The target is an HTH lacI-type domain-containing protein from Streptosporangiaceae.

Target sequence: MPGASGVTRARVAAVAASLGYRPNEAARALASGRRMVVDLVVIVYDPDLSWLGAHPYYSRVIAGMMAALDGSGVHLRIHAGSLAGAAELLDTVARQATVGAVLVNVPPELAVRFQRRCPRVVSLSATAASVPAVEAENAAGAYTAVSHLHRVGRGRIAAIHGPEVNTCANPPLSTMRLPAEEMAAAATEALLNSTLTPSWRRIFPVELITRRSTDPAAYGMANI

Starting binder sequence: MDDIDLDELENLTLVESFDDNDDDNDIILRIYESSKGRLFLLIRVGDKYKLFLINETRNDGGNRSIELDPRPLEVSDEKLEKIDRK

All structures and outcomes described here are computed by a model, and none has been measured experimentally.

## Candidate 1: position 64

Changing binder arginine 64 to valine makes predicted binding stronger. Arg64 lies in the sixth strand, rests against target Leu49 and forms a backbone hydrogen bond with target Ala80. Valine gives up the Leu49 contact but keeps the bond as the binder shifts. Its preference for strand geometry may explain the gain, and the substitution is carried forward.

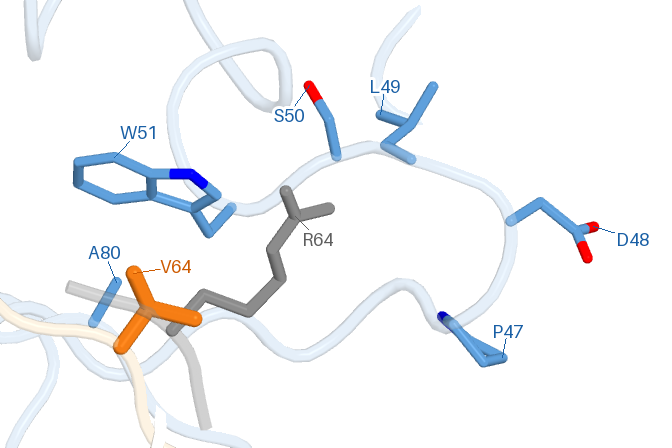
Arginine 64 to valine near target Leu49 and Ala80, with the old side chain in gray, the new one in orange and target residues in blue. Dashes in these pictures mark polar contacts in a single prediction; only those that persist from model to model count as bonds in the text.

## Candidate 2: position 70

With binder proline 70 changed to alanine, the candidate ranks lower than the best design so far. This loop proline nestles among target Met66, Leu69, Asp70, Val74 and His75. Alanine reaches only His75, and a new hydrogen bond from its backbone to that residue does not compensate. The proline ring probably fills this largely hydrophobic patch more closely.

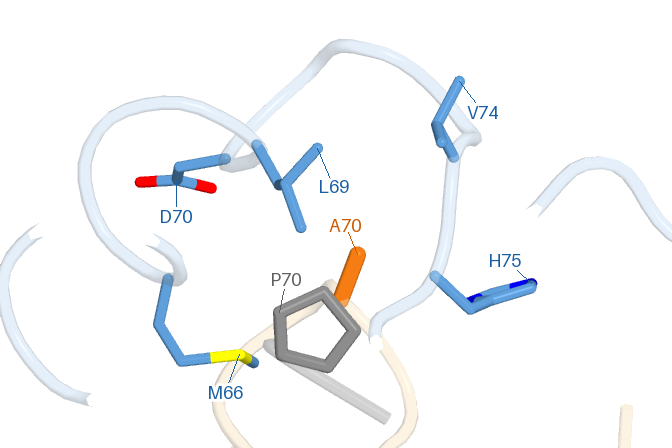
Proline 70 to alanine beside target Met66, Leu69, Val74 and His75.

## Candidate 3: position 67

Substituting binder glutamate 67 to histidine leaves the ranking about the same. From the sixth strand, Glu67 forms a salt bridge with target Arg35, touches target Arg77 and hydrogen-bonds to target His75. Histidine loses both arginines but keeps the bond, suggesting that the salt bridge is dispensable. Glu67 stays.

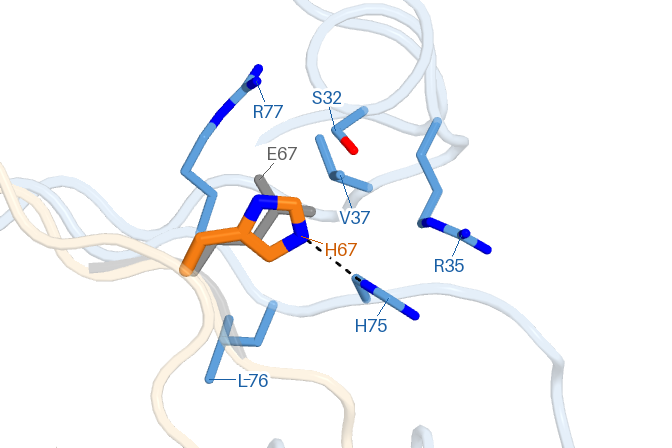
Glutamate 67 to histidine near target Arg35, His75 and Arg77.

## Candidate 4: position 27

Binder isoleucine 27 to leucine gives a design that is predicted to bind better. Ile27, in a loop, touches target Ser59, Arg60 and Glu181, whereas leucine has no lasting contact. The binder resettles, and its Ile28 now meets target Gly53 and Pro56 and hydrogen-bonds through its backbone to target Ser59. The benefit therefore seems indirect, outweighing lost contacts with target Trp51 and elsewhere. Leu27 joins Val64 in the best design so far.

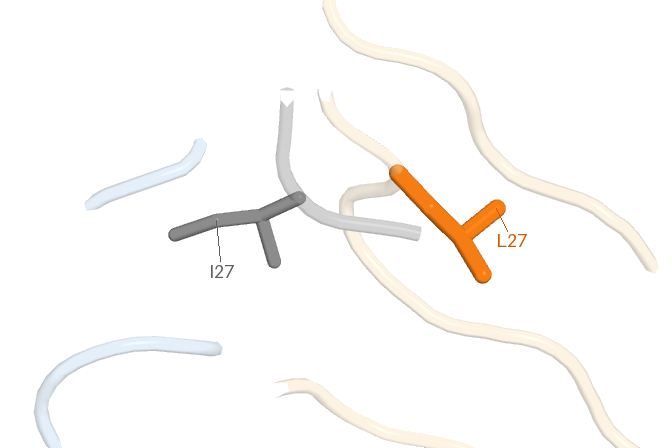
Isoleucine 27 to leucine, with the old binder laid onto the new pose and no target residue close enough to draw.

## Candidate 5: position 45

Predicted binding is weaker after changing binder valine 45 to threonine. Val45, in the third strand, leans on target Ala63, while threonine only grazes target Glu181. Binder Ile28 also loses its recently gained contacts. As the two side chains are similar in shape, the likely cause is a hydroxyl placed where a nonpolar group fits.

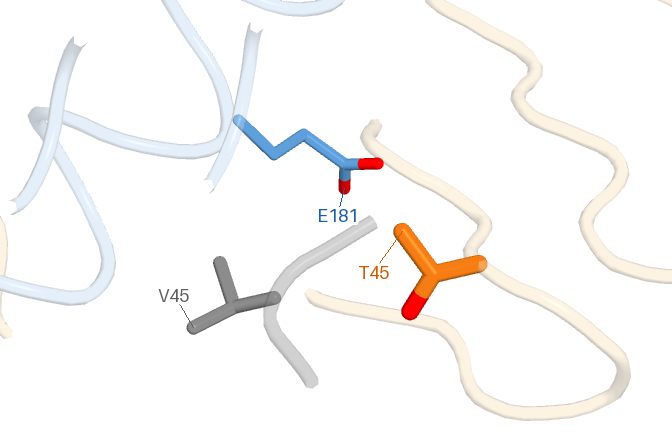
Valine 45 to threonine near target Glu181, with the old binder laid onto the new pose.

## Candidate 6: position 25

Binder asparagine 25 to aspartate makes no appreciable difference to the score. Neither loop residue engages the target consistently, so the added charge apparently finds nothing to attract or repel. The substitution is not retained.

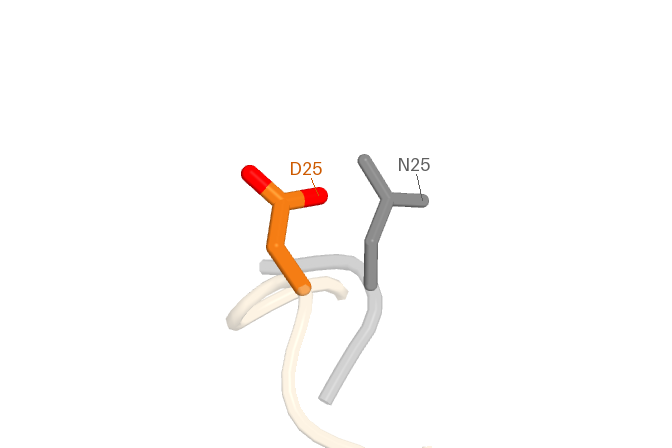
Asparagine 25 to aspartate, with no target residue near enough to show.

## Candidate 7: position 52

The candidate changing binder phenylalanine 52 to tyrosine ranks level with the best design so far. Both rings extend from the fourth strand to lie against target Met66, a typical pairing of an aromatic group with methionine. The hydroxyl seems tolerated without adding anything, and Phe52 remains.

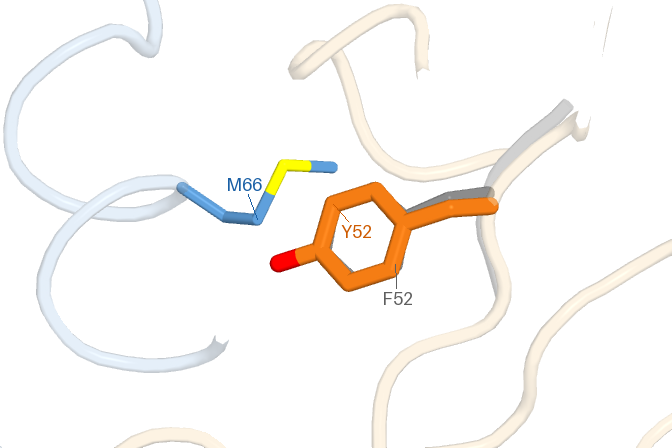
Phenylalanine 52 to tyrosine beside target Met66.

## Candidate 8: position 15

Changing binder valine 15 to leucine leaves predicted binding essentially unchanged. The valine, in the first strand, touches Val12 in a target helix, and leucine does not sustain that contact. This hydrophobic pairing appears to contribute little, and leucine is not adopted.

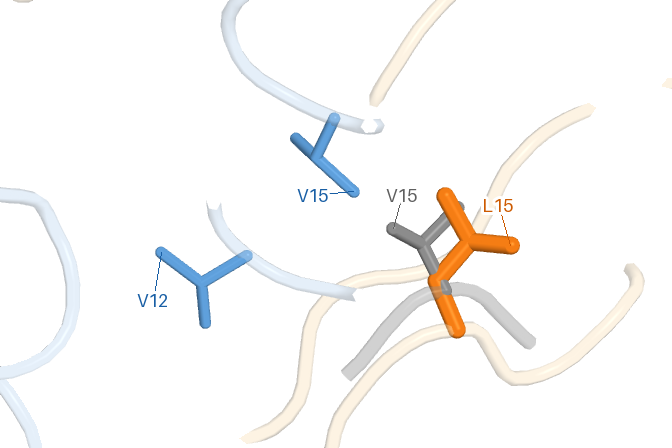
Binder valine 15 to leucine near target Val12 and Val15.

## Candidate 9: position 85

With binder arginine 85 changed to lysine, the score holds roughly steady. Neither residue maintains a target contact from this position in the second helix, and the positive charge is conserved. The binder moves somewhat without evident benefit, so Arg85 is kept.

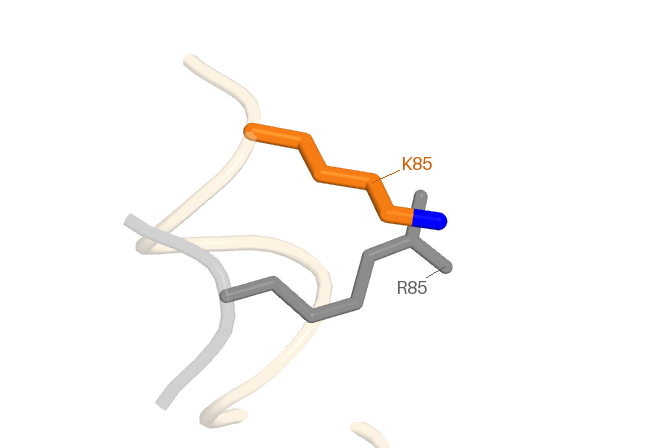
Arginine 85 to lysine, with the old binder superimposed on the new pose and no target residue in drawing range.

## Candidate 10: position 60

Binder aspartate 60 to glutamate yields a comparable ranking. This fifth-strand position has no persistent partner on the target with either acid. Elsewhere, binder Ile28 gains target His55 while binder Val15 loses target Val12. The substitution is set aside.

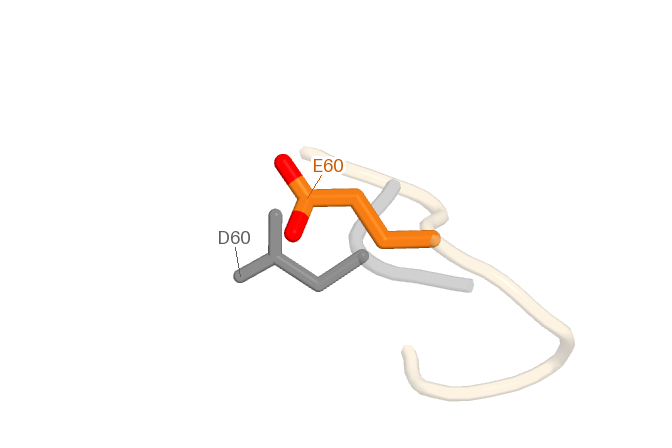
Aspartate 60 to glutamate, with the old binder laid onto the new pose and no target residue close enough to appear.

## Candidate 11: position 18

Changing binder phenylalanine 18 to valine produces a candidate that is inferior by the score. The first-strand ring covers target Ser50 and Gly53, whereas valine meets target Leu52 and Gly53. The binder shifts, and its Ile28 parts from target Gly53 and Ser59. A broad ring plausibly suits the flat surface that these small helix residues leave.

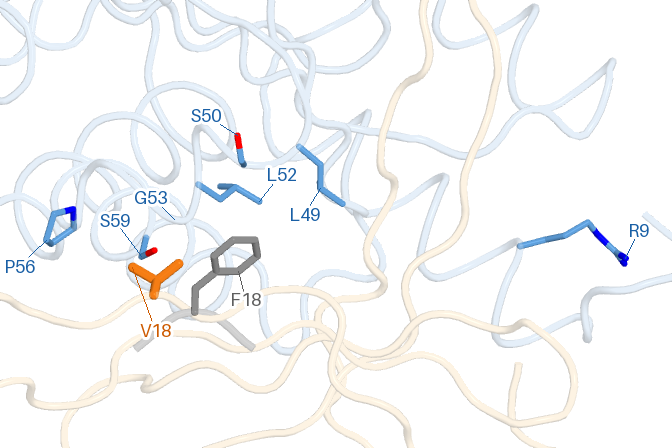
Phenylalanine 18 to valine near target Ser50, Leu52 and Gly53.

## Candidate 12: position 52

The candidate carrying binder phenylalanine 52 to leucine is predicted to bind far worse. Leucine still touches target Met66, but the binder slides and its Ile28 leaves target Gly53 and Pro56. A new salt bridge between binder Asp20 and target Arg60 does not make up the loss. Since tyrosine is tolerated, the position seems to need an aromatic ring and not merely a hydrophobic group.

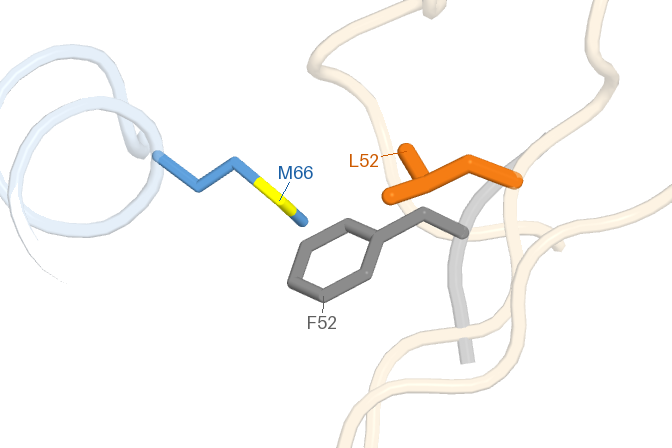
Phenylalanine 52 to leucine beside target Met66.

## Candidate 13: position 70

Binder proline 70 to isoleucine ranks far lower than the best design so far. Proline sits against target Met66, Leu69, Val74 and His75, but with isoleucine the model cannot place the binder reliably, so no new contacts can be described. Because smaller alanine and bulkier isoleucine both fall short, proline's particular shape or its restraint of the loop probably matters.

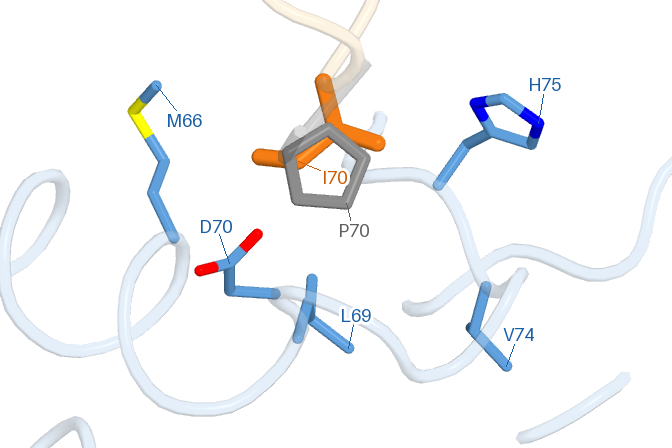
Proline 70 to isoleucine, shown with target Met66, Leu69, Val74 and His75.

## Candidate 14: position 68

Substituting binder leucine 68 to phenylalanine makes predicted binding much weaker. Leu68, in the sixth strand, touches target Met66 and Leu76 and pairs with the Leu76 backbone. Phenylalanine preserves these interactions and also reaches target Ile78, yet the binder is displaced and its Ile28 loses target Gly53 and Pro56. The ring may be too bulky, gaining local contact at the expense of the overall fit.

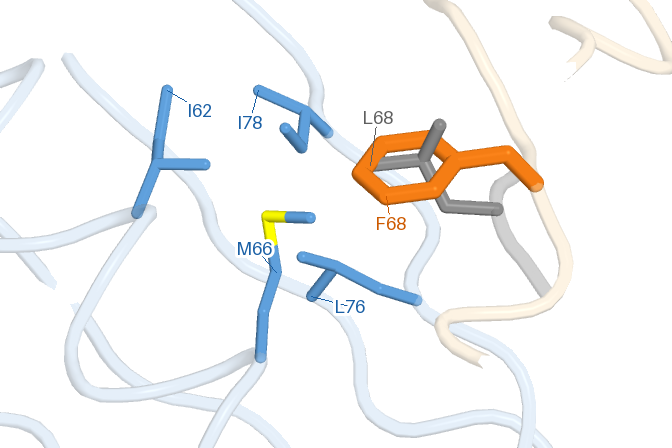
Leucine 68 to phenylalanine among target Ile62, Met66, Leu76 and Ile78.

## Candidate 15: position 65

Binder serine 65 to valine scores about even with the best design so far. Serine touches target His79 from the sixth strand, and valine touches nearby target Arg77 instead. The position appears to accept either a polar or a nonpolar small residue, and Ser65 stays.

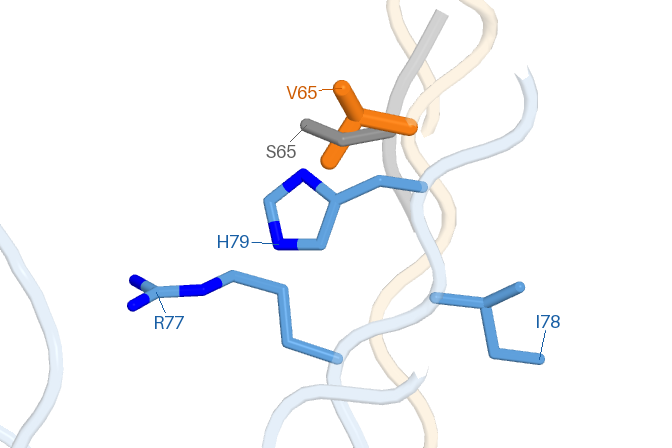
Serine 65 to valine near target Arg77, Ile78 and His79.

## Candidate 16: position 69

With binder aspartate 69 changed to leucine, the candidate scores below the best design so far. Asp69, in the loop after the sixth strand, lies against target His75. Leucine finds no stable partner, and the binder adopts a different pose. Aspartate may help shape the loop that presents binder Pro70, although the contacts alone do not establish the cause.

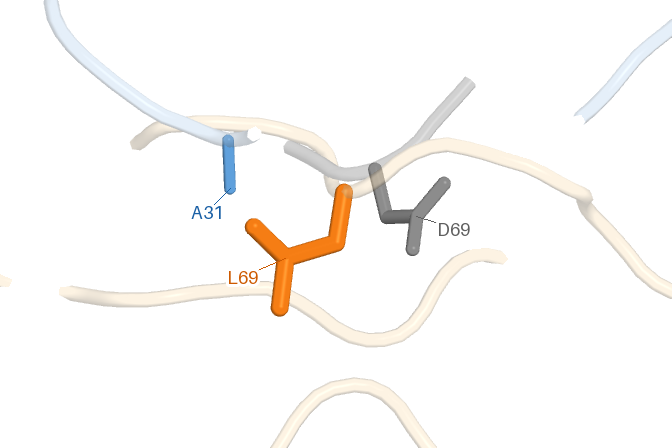
Aspartate 69 to leucine near target Ala31, with the old binder laid onto the new pose.

## Candidate 17: position 55

Changing binder asparagine 55 to proline gives a design that is far inferior by the score. Asn55 hydrogen-bonds to target His75 from the fifth strand, and proline loses that contact. Lacking a backbone amide hydrogen, proline may also distort the strand, so the missing bond need not be the whole explanation. The binder shifts, and new salt bridges to target Arg60 and Arg177 come with the separation of binder Ile28 from target Gly53 and Pro56.

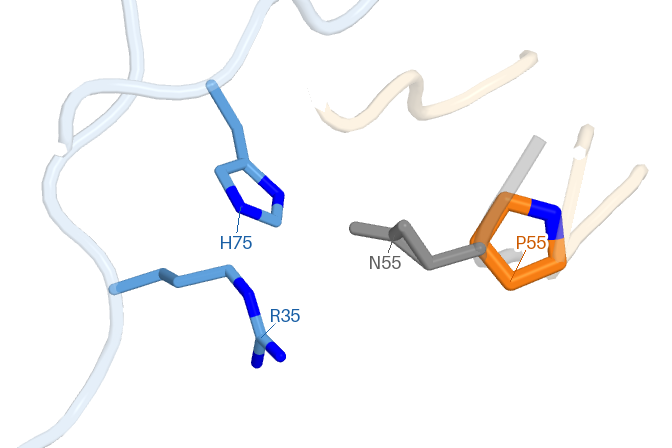
Asparagine 55 to proline near target Arg35 and His75.

## What the predictions favor

The best design overall is candidate 4, combining arginine 64 to valine with isoleucine 27 to leucine. It ranks far higher than the starting binder, and its interface is predicted with confidence.

Final binder sequence: MDDIDLDELENLTLVESFDDNDDDNDLILRIYESSKGRLFLLIRVGDKYKLFLINETRNDGGNVSIELDPRPLEVSDEKLEKIDRK

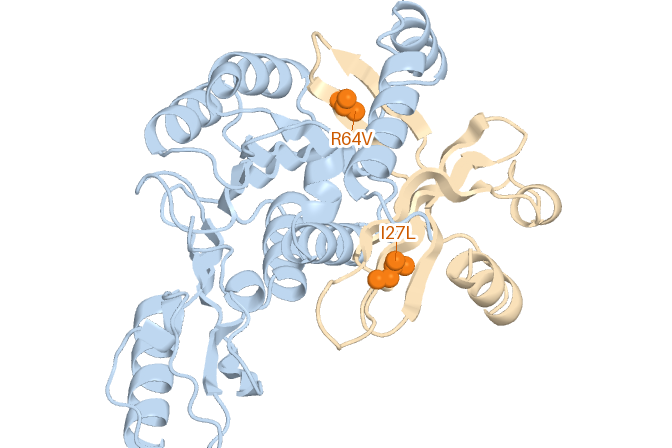
The final complex, with the target in pale blue, the binder in pale orange and the side chains that differ from the start as orange spheres.

The predictions favor a binder strand that pairs with the target backbone, as binder Ile66 and Leu68 do with target Ile78 and Leu76, with valine preferred to arginine at binder position 64. Around target Met66, they favor an aromatic ring at binder position 52, leucine at 68 and proline at 70. Beside target His75, the polar binder residues Asn55 and Asp69 are worth preserving.

Along the target's helical surface, the preferred binder residues are phenylalanine at 18 over target Ser50 and Gly53, and nonpolar valine at 45 against target Ala63. Leucine at 27 appears to let binder Ile28 settle on target Gly53 and Pro56, an arrangement disturbed in many of the lower-ranking candidates. Binder positions 15, 25, 60, 65, 67 and 85 tolerate the substitutions tried.

The predictions argue against losing the ring at binder position 18 or 52, adding bulk at 68, placing a hydroxyl at 45, introducing proline at 55, or replacing Asp69 or Pro70. Extra salt bridges do not rescue the candidates that lose this overall fit.